# Changes to a helical minibinder against bacterial mannose-6-phosphate isomerase

This site on bacterial mannose-6-phosphate isomerase posed the problem of gripping a mostly hydrophobic surface with charged edges. Its strands offered small residues such as alanine, valine, threonine and proline, bordered by an acidic loop and two lysines.

Target sequence: MKEKMKKSNFNEDIVKLAQKNDYFRRVLLTTELSQLVVMSIQPGEDIGEETHDGIDQILSIVSGAGAAMIEGVTSPVKAGSVVVVPAGTRHNFVNTGKEPLKLYTVYAPPDHKDDTVHRTKADALTDPNEQHEE

Starting binder, 79 residues: DLEEAVRREKRKFVRGAKVLIQAQRDAKEQGTDDEEELLEMFEELMDDFREFLRENGADTEANQRILRELREEFEEAMQ

The predicted pose of the binder on its target:
Amino acid sequence: MKEKMKKSNFNEDIVKLAQKNDYFRRVLLTTELSQLVVMSIQPGEDIGEETHDGIDQILSIVSGAGAAMIEGVTSPVKAGSVVVVPAGTRHNFVNTGKEPLKLYTVYAPPDHKDDTVHRTKADALTDPNEQHEE
Amino acid sequence: DLEEAVRREKRKFVRGAKVLIQAQRDAKEQGTDDEEELLEMFEELMDDFREFLRENGADTEANQRILRELREEFEEAMQ
């Protein structure tokens, strides 16, 4: 008989987790239908222009300042901003401030492999599991 | 070295400034309520880079011209 996997109860202070995270990307939790990720974007860097076919993304800014580029429209973001990126929407996020841009984001359904950690943007750019078809 | 650090910070500054200029253009075109916030963000970015230049002895005419040109672009976007 297979031992039954215990379901983990994730109930955390997401603001604290995002603020303490120094990695470019760190997956915190993956379920069948959603994925919770924290990110830290260095001054002058961006997440990278992407389009997620079949995946919605909700992104919440915890601290710092920057801009969202959504389907060719650029607008400011700051602590408390939430941006909803529907599936198929071209998007990017840029840190225009001098402090790290700290955020958490939810993908629905999951976009990254469950245990993904990218210490830097360069690591994300070279991760073979992050190669998307053009 | 100092020259490389200045080049790296200049690239970050120029990128951030151009992004905020584009955000100002889009705010004006779409009539959104972002212009005051964008001005504050732009001024902070400008002040931070000026301070970096002074602290590192890089307050050159070339770098001053970059600051003036980006400010002019932002001011044009406000019109």

Binder helix 1 ran from the loop at target G44 and D46, past target V94 and T96, to target V73 and T74. Helix 2 covered target P76 and formed salt bridges with target K78 and K98. Below, residues not labelled as the target's belong to the binder.

All structures and binding effects here came from computation rather than measurement. Each design was built on the working design, the best so far, and its changes were carried forward only if it did better.

## Design 1: V19Q + D34M + L38V + L45H

For binding to the target, V19Q + D34M + L38V + L45H was predicted to be highly detrimental. No reliable pose emerged, so the new contacts were unknown. V19 had rested against target M69, V94 and T96, a largely nonpolar patch that probably suited glutamine poorly. D34 and L38 had both lain on target P76, while L45 had only grazed target T96.

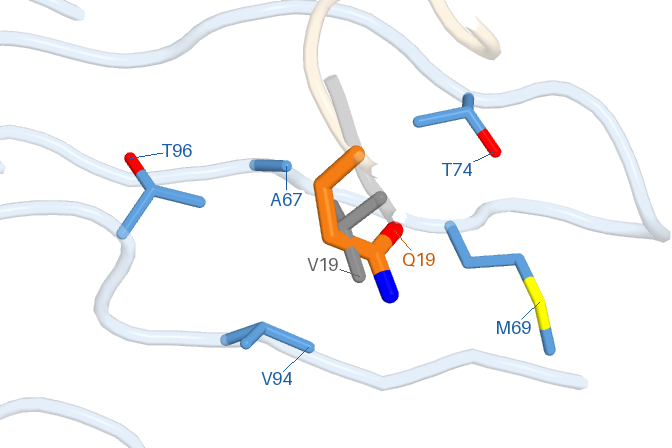
V19Q near target M69, V94 and T96, with the old side chain gray, the new one orange and target residues blue. Each close-up shows one of several predicted models, with close polar atoms joined by dashes; only those that persist from model to model count as bonds in the text.

## Design 2: E29R + Q30L + L45A + D48N

Binding was evaluated for E29R + Q30L + L45A + D48N, which helped in the prediction. L30 settled against target V73, which glutamine had only brushed, a plausible hydrophobic gain. R29 reached the same valine lightly, and M41 added contact with target A65. N48 stayed against target K98 without the aspartate's salt bridge, and A45 grazed target T96 as leucine had. No change could be credited alone, and all four entered the working design.

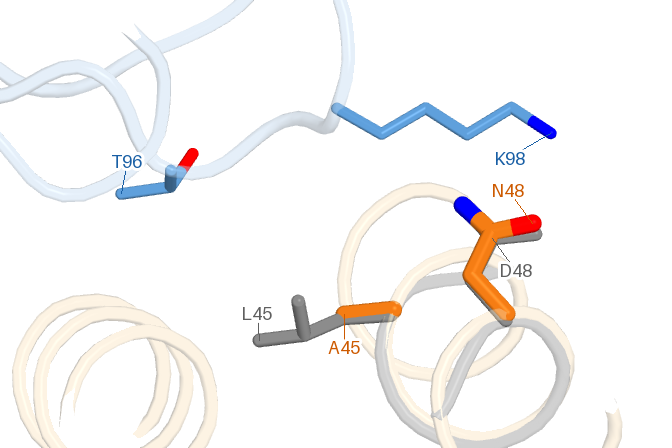
D48N and L45A beside target T96 and K98.

## Design 3: L20F + A23Y + D34V + N48F

Grafting L20F + A23Y + D34V + N48F onto the working design greatly loosened its predicted grip. The binder could not be placed with confidence. Aromatic rings had replaced L20 on target T96, A23 on target T74 and N48 on target K98, while valine replaced D34 on target P76. Crowding was a plausible cause, especially where alanine had been large enough to reach the target.

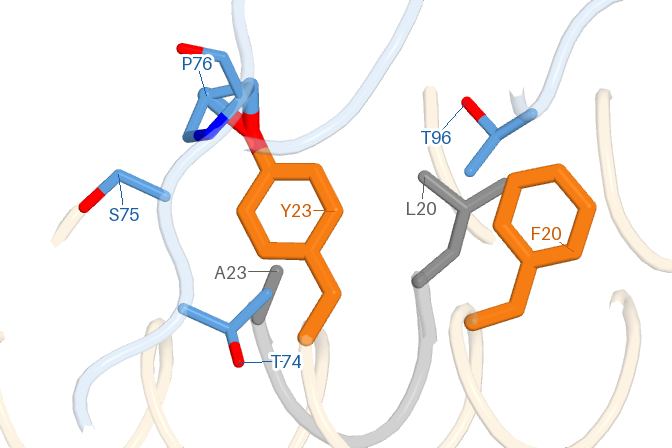
A23Y and L20F with target T74, S75, P76 and T96.

## Design 4: L20K + D26G + L38F + N48Y

The predicted effect of L20K + D26G + L38F + N48Y, judged against the working design, was a large reduction in binding. There was no dependable pose to inspect. D26 had touched target V73 and hydrogen-bonded to the backbone of target T74, and glycine had no side chain for either role. The other changes put a charge beside target T96 and rings beside target P76 and K98.

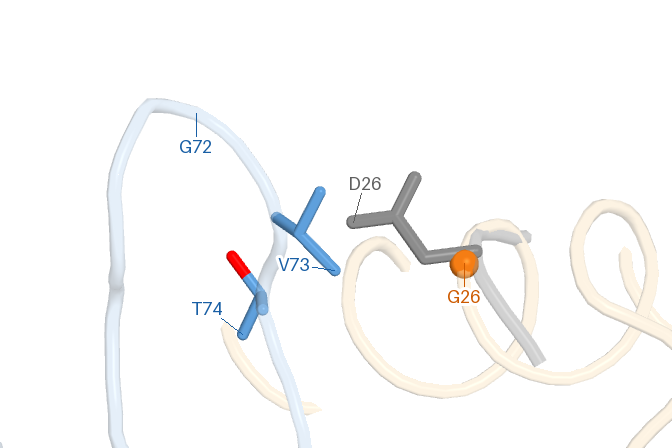
D26G, laid onto the earlier design's pose, with target G72, V73 and T74.

## Design 5: L20F + A23G + D26S + L38R

When L20F + A23G + D26S + L38R was modeled, the complex was strongly destabilized. Its pose was again uncertain. Glycine removed the methyl group that had met target T74, and serine may have been too short to replace the backbone hydrogen bond made by D26. The leucines on target T96 and P76 had also given way to a ring and a charge.

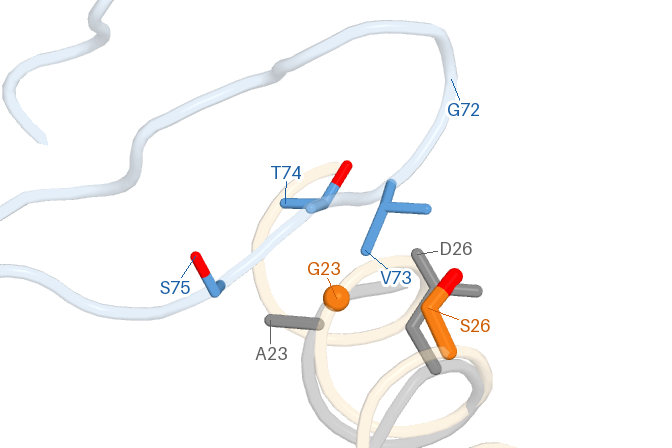
D26S and A23G, laid onto the earlier design's pose, with target V73, T74 and S75.

## Design 6: R15E + G16N + R29Q + E37R

In predicted binding, R15E + G16N + R29Q + E37R lost to the working design. R15 had hydrogen-bonded to the backbone of target G44 and paired with target D46, whereas E15 held no stable contact. R37 lost the salt bridge to target K78 and only skimmed it and target A65. Both reversals put like charges near each other, which probably outweighed the closer contact of N16 with target T96. Q29 let go of target V73.

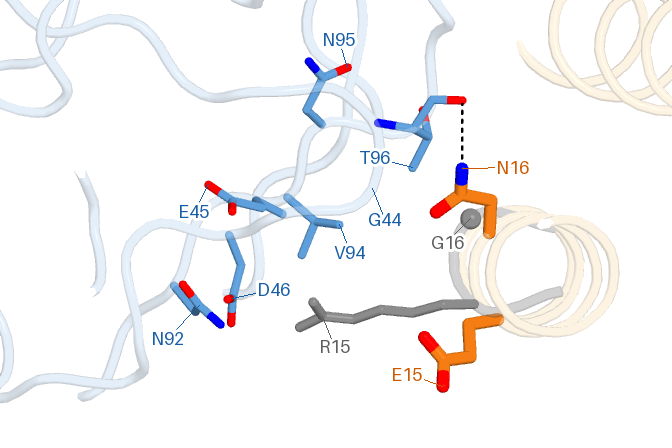
R15E and G16N with target G44, E45, D46 and T96.

## Design 7: K12L + L38M + M41A + N48S

K12L + L38M + M41A + N48S was predicted to be very harmful to binding. Alanine gave up the contacts of M41 with target A65, G66 and P76, and E37 also slipped off that proline. This thinner cover was the likeliest cause, since the other positions held on. L12 lay against target P43 and G44, M38 stayed on target P76, and S48 hydrogen-bonded to target K98.

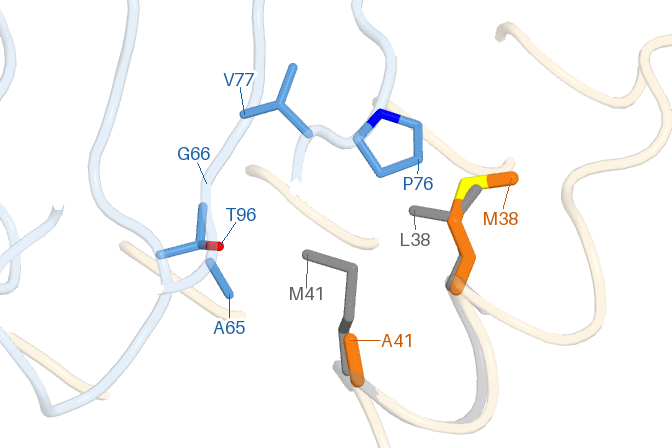
M41A and L38M with target A65, G66 and P76.

## Design 8: R15Y + E37L + L38A + D47E

Evaluation of R15Y + E37L + L38A + D47E showed that the set hurt computed binding. Y15 hydrogen-bonded to target D46 and touched target V94, but lacked the arginine's salt bridge and backbone bond. A38 no longer reached target P76, and D34 lost it too. L37 kept contact with target P76 and K78 without a charge pair, and position 47 remained uninvolved. A new salt bridge from E51 to target K98 apparently did not compensate.

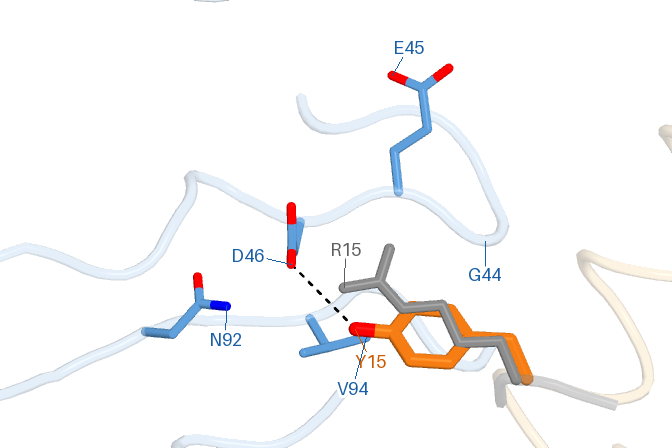
R15Y with target G44, D46 and V94.

## Design 9: G16V + V19I + L20A + A23V

Adding G16V + V19I + L20A + A23V to the working design sharply weakened its modeled hold. V16 gained contact with target T96 as A20 lost it, and I19 added target V94. V23 spread from target T74 onto S75 and P76 of the same strand. Meanwhile L30 left target V73, and D34 and E37 left target P76, suggesting that the extra bulk had propped the helices away.

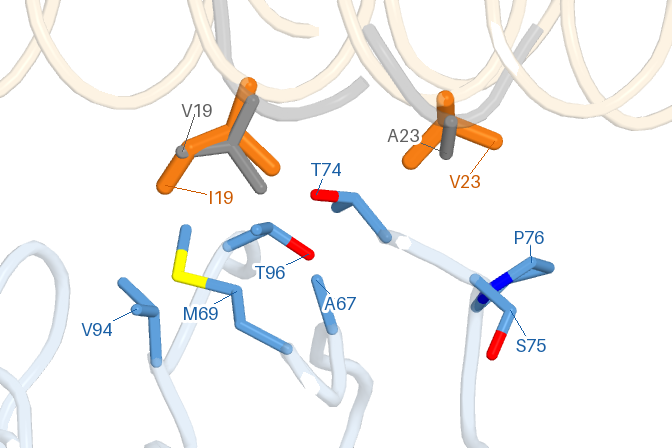
V19I and A23V with target M69, T74, P76 and V94.

## Design 10: E4A + R8D + G16V + E35G

Judged against the working design, E4A + R8D + G16V + E35G gave an improvement in predicted binding. Only position 16 met the target, where valine rested on the target T96 that glycine had hardly reached. R11 and R15 gained salt bridges to target E45, while V19 loosened from target T96 and M41 from target A65 and G66. Valine may have filled a gap, though the three remote changes could have contributed. All four were carried into the working design.

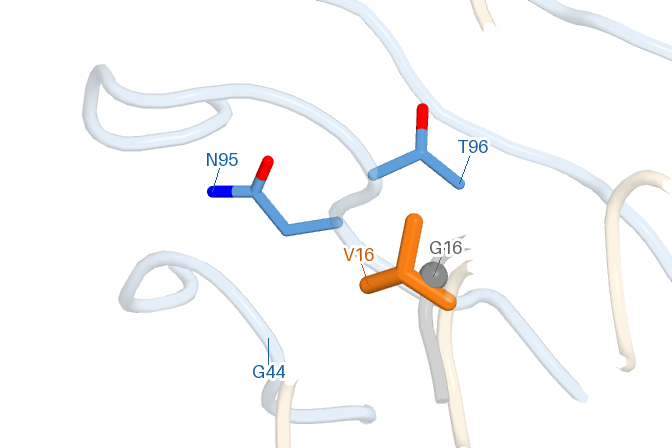
G16V with target G44, N95 and T96.

## Design 11: K12H + Q22H + D26P + E37D

Modeling K12H + Q22H + D26P + E37D left the complex far less stable. No trustworthy pose was found. The changes hit the salt bridges from K12 to target E45 and from E37 to target K78, as well as the contact of Q22 with target T74. Proline could not reproduce the hydrogen bond from D26 to that threonine's backbone and may also have distorted helix 1.

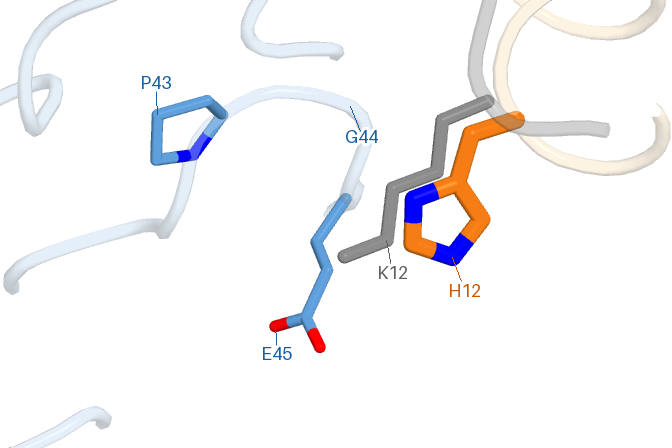
K12H with target P43, G44 and E45.

## Design 12: A23M + R29A + D34E + M41F

Between A23M + R29A + D34E + M41F and the working design, predicted binding heavily favored the working design. M23 extended across target T74, S75 and P76. E34 stayed on that proline, but E37, L38 and F41 all lost it, consistent with a larger residue 23 displacing helix 2. A29 lost a light touch on target V73, and D8 came close to the like-charged target E45.

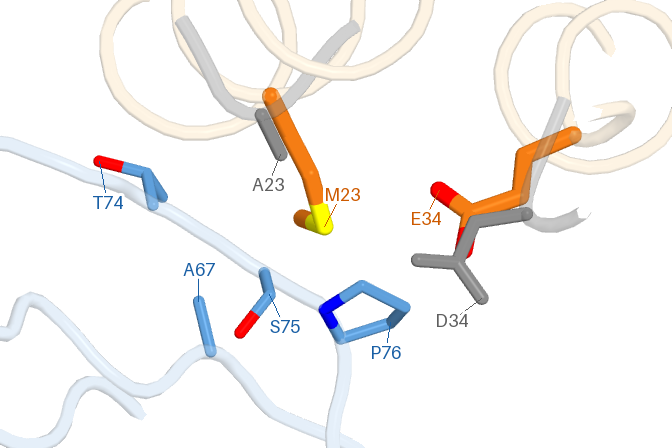
A23M and D34E with target T74, S75 and P76.

## Design 13: E3A + R15T + E37L + M41Q

E3A + R15T + E37L + M41Q was detrimental to computed binding. T15 only grazed target G44, losing the backbone bond and the salt bridge to target E45, which R11 also lost. Q41 traded firm contact with target P76 for several faint ones, as might be expected of an amide on a nonpolar surface. L37 lay against target P76 and K78, Q22 left target T74, and position 3 stayed clear of the target.

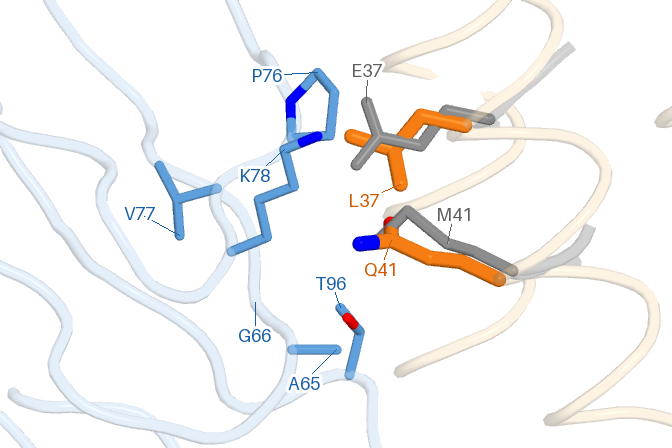
M41Q and E37L with target A65, P76 and K78.

## Design 14: E9G + Q24A + E36P + E37L

On evaluation, E9G + Q24A + E36P + E37L neither clearly helped nor hurt predicted binding, so the working design stayed. Positions 9, 24 and 36 made no lasting target contact before or after. L37 lay against target P76 and K78, perhaps replacing the salt bridge with nonpolar contact, and M41 regained target G66. R11 and R15 lost their bridges to target E45, and R15 its bond to target G44. The contacts did not explain why this cost so little.

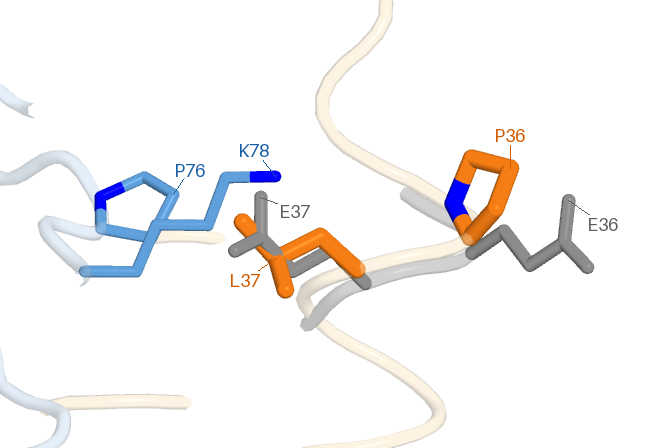
E37L and E36P with target P76 and K78.

## Design 15: R15N + Q22E + E37F + L38Y

Grafted onto the working design, R15N + Q22E + E37F + L38Y cost much of its predicted grip. N15 made only faint contacts in place of the arginine's polar bonds, and E22 left target T74. F37 covered target A65 and P76 but gave up target K78, while Y38 added a hydrogen bond to the backbone of target T74. The two rings may have crowded their neighbors, since M41 lost target P76 and D26 lost target V73.

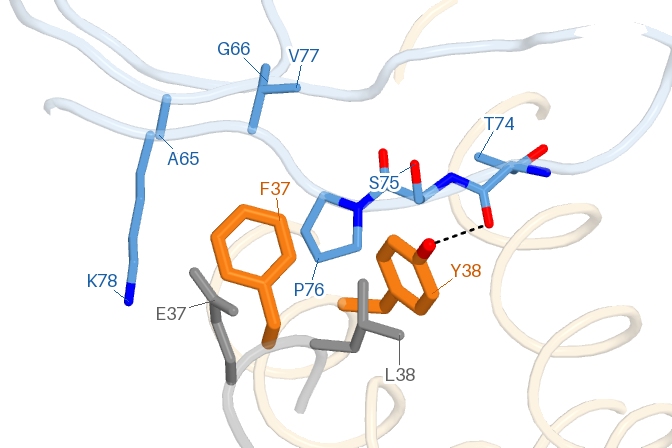
E37F and L38Y with target A65, T74, P76 and K78.

## Design 16: L20I + E37A + M41L + N48S

The computed effect of L20I + E37A + M41L + N48S was a steep drop in binding relative to the working design. I20 and S48 kept their contacts with target T96 and K98. However, A37 reached neither target P76 nor K78, and L41 only brushed the proline, probably leaving it poorly covered. At the acidic loop, R11 and R15 lost target E45 and K12 lost target G44.

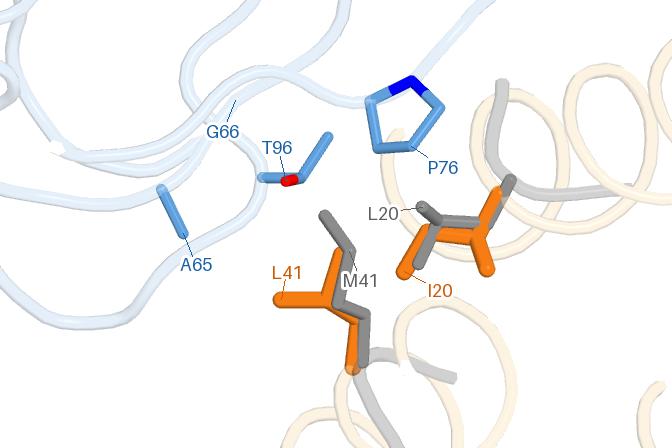
M41L and L20I with target A65, P76 and T96.

## Design 17: R11H + A23P + D26T + L30V

With R11H + A23P + D26T + L30V, the modeled complex was severely destabilized. T26 lost the bond to the backbone of target T74, and neither it nor V30 held target V73. H11 lost the salt bridge to target E45. P23 still met target T74 but may have bent the helix, as L20 and Q22 also came off the target.

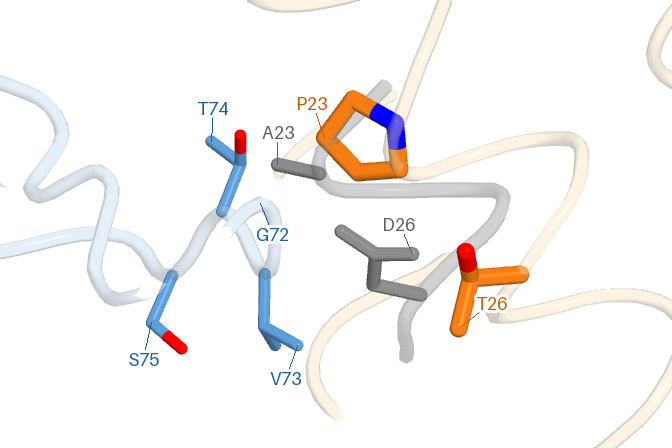
D26T and A23P with target G72, V73 and T74.

## Design 18: R11K + V19M + D34E + E37L

Comparing R11K + V19M + D34E + E37L with the working design gave the predicted advantage to the working design. M19 sat more firmly on target A67 and V94 than valine had, E34 stayed on target P76, and L37 again replaced a salt bridge with nonpolar contact. K11 kept its charge but did not hold target E45, and neither did R15. Design 14 had tolerated similar losses, so the cause remained unclear.

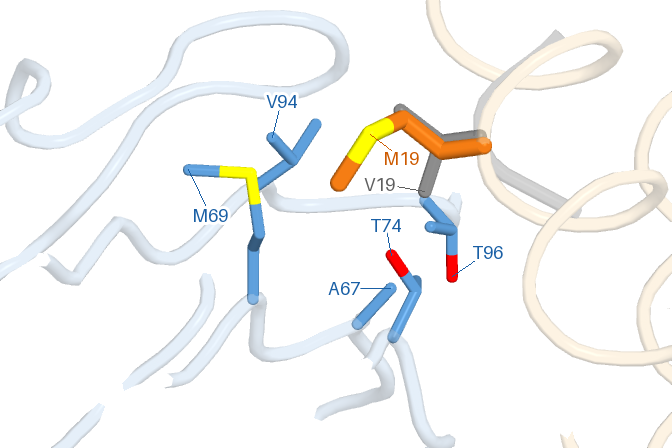
V19M with target A67, M69, V94 and T96.

## The resulting binder

Design 10 was the best overall, with a confidently modeled interface and better predicted binding than the start. It carried E4A + R8D + G16V + E29R + Q30L + E35G + L45A + D48N.

Final sequence: DLEAAVRDEKRKFVRVAKVLIQAQRDAKRLGTDDGEELLEMFEEAMDNFREFLRENGADTEANQRILRELREEFEEAMQ

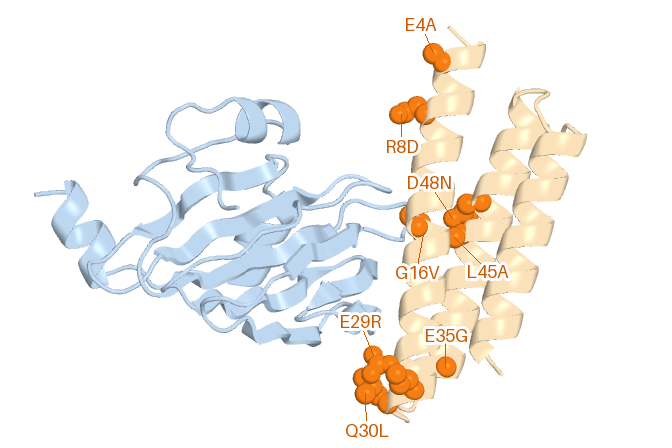
The whole final complex, with the target pale blue, the binder pale orange and side chains that differ from the start as orange spheres.

## What the predictions favored at this site

Because changes always came in groups, these preferences were inferred from recurring patterns.

Along target V73 and T74, the predictions favored a small A23, an aspartate at 26 to bond with the backbone, and leucine at 30, with Q22 alongside. Every design that altered 23 or 26 fared far worse. Target T96 was best served by V16 and L20, with V19 nearby, although V16 did not rescue design 9.

Target P76 was best covered by D34, E37, L38 and M41, with aliphatic leucine and flexible methionine preferred at the last two positions. Position 37 could pair with target K78 as glutamate or, in one design, lie against it as leucine at no clear cost. Neutral N48 sufficed beside target K98.

At the acidic loop, the predictions favored positive R11, K12 and R15, although individual salt bridges were sometimes dispensable. The things to avoid were charge reversals facing that loop or target K78, extra bulk at 23, prolines in the contacting stretch of helix 1, and aromatic or shortened replacements at 20, 38 and 41.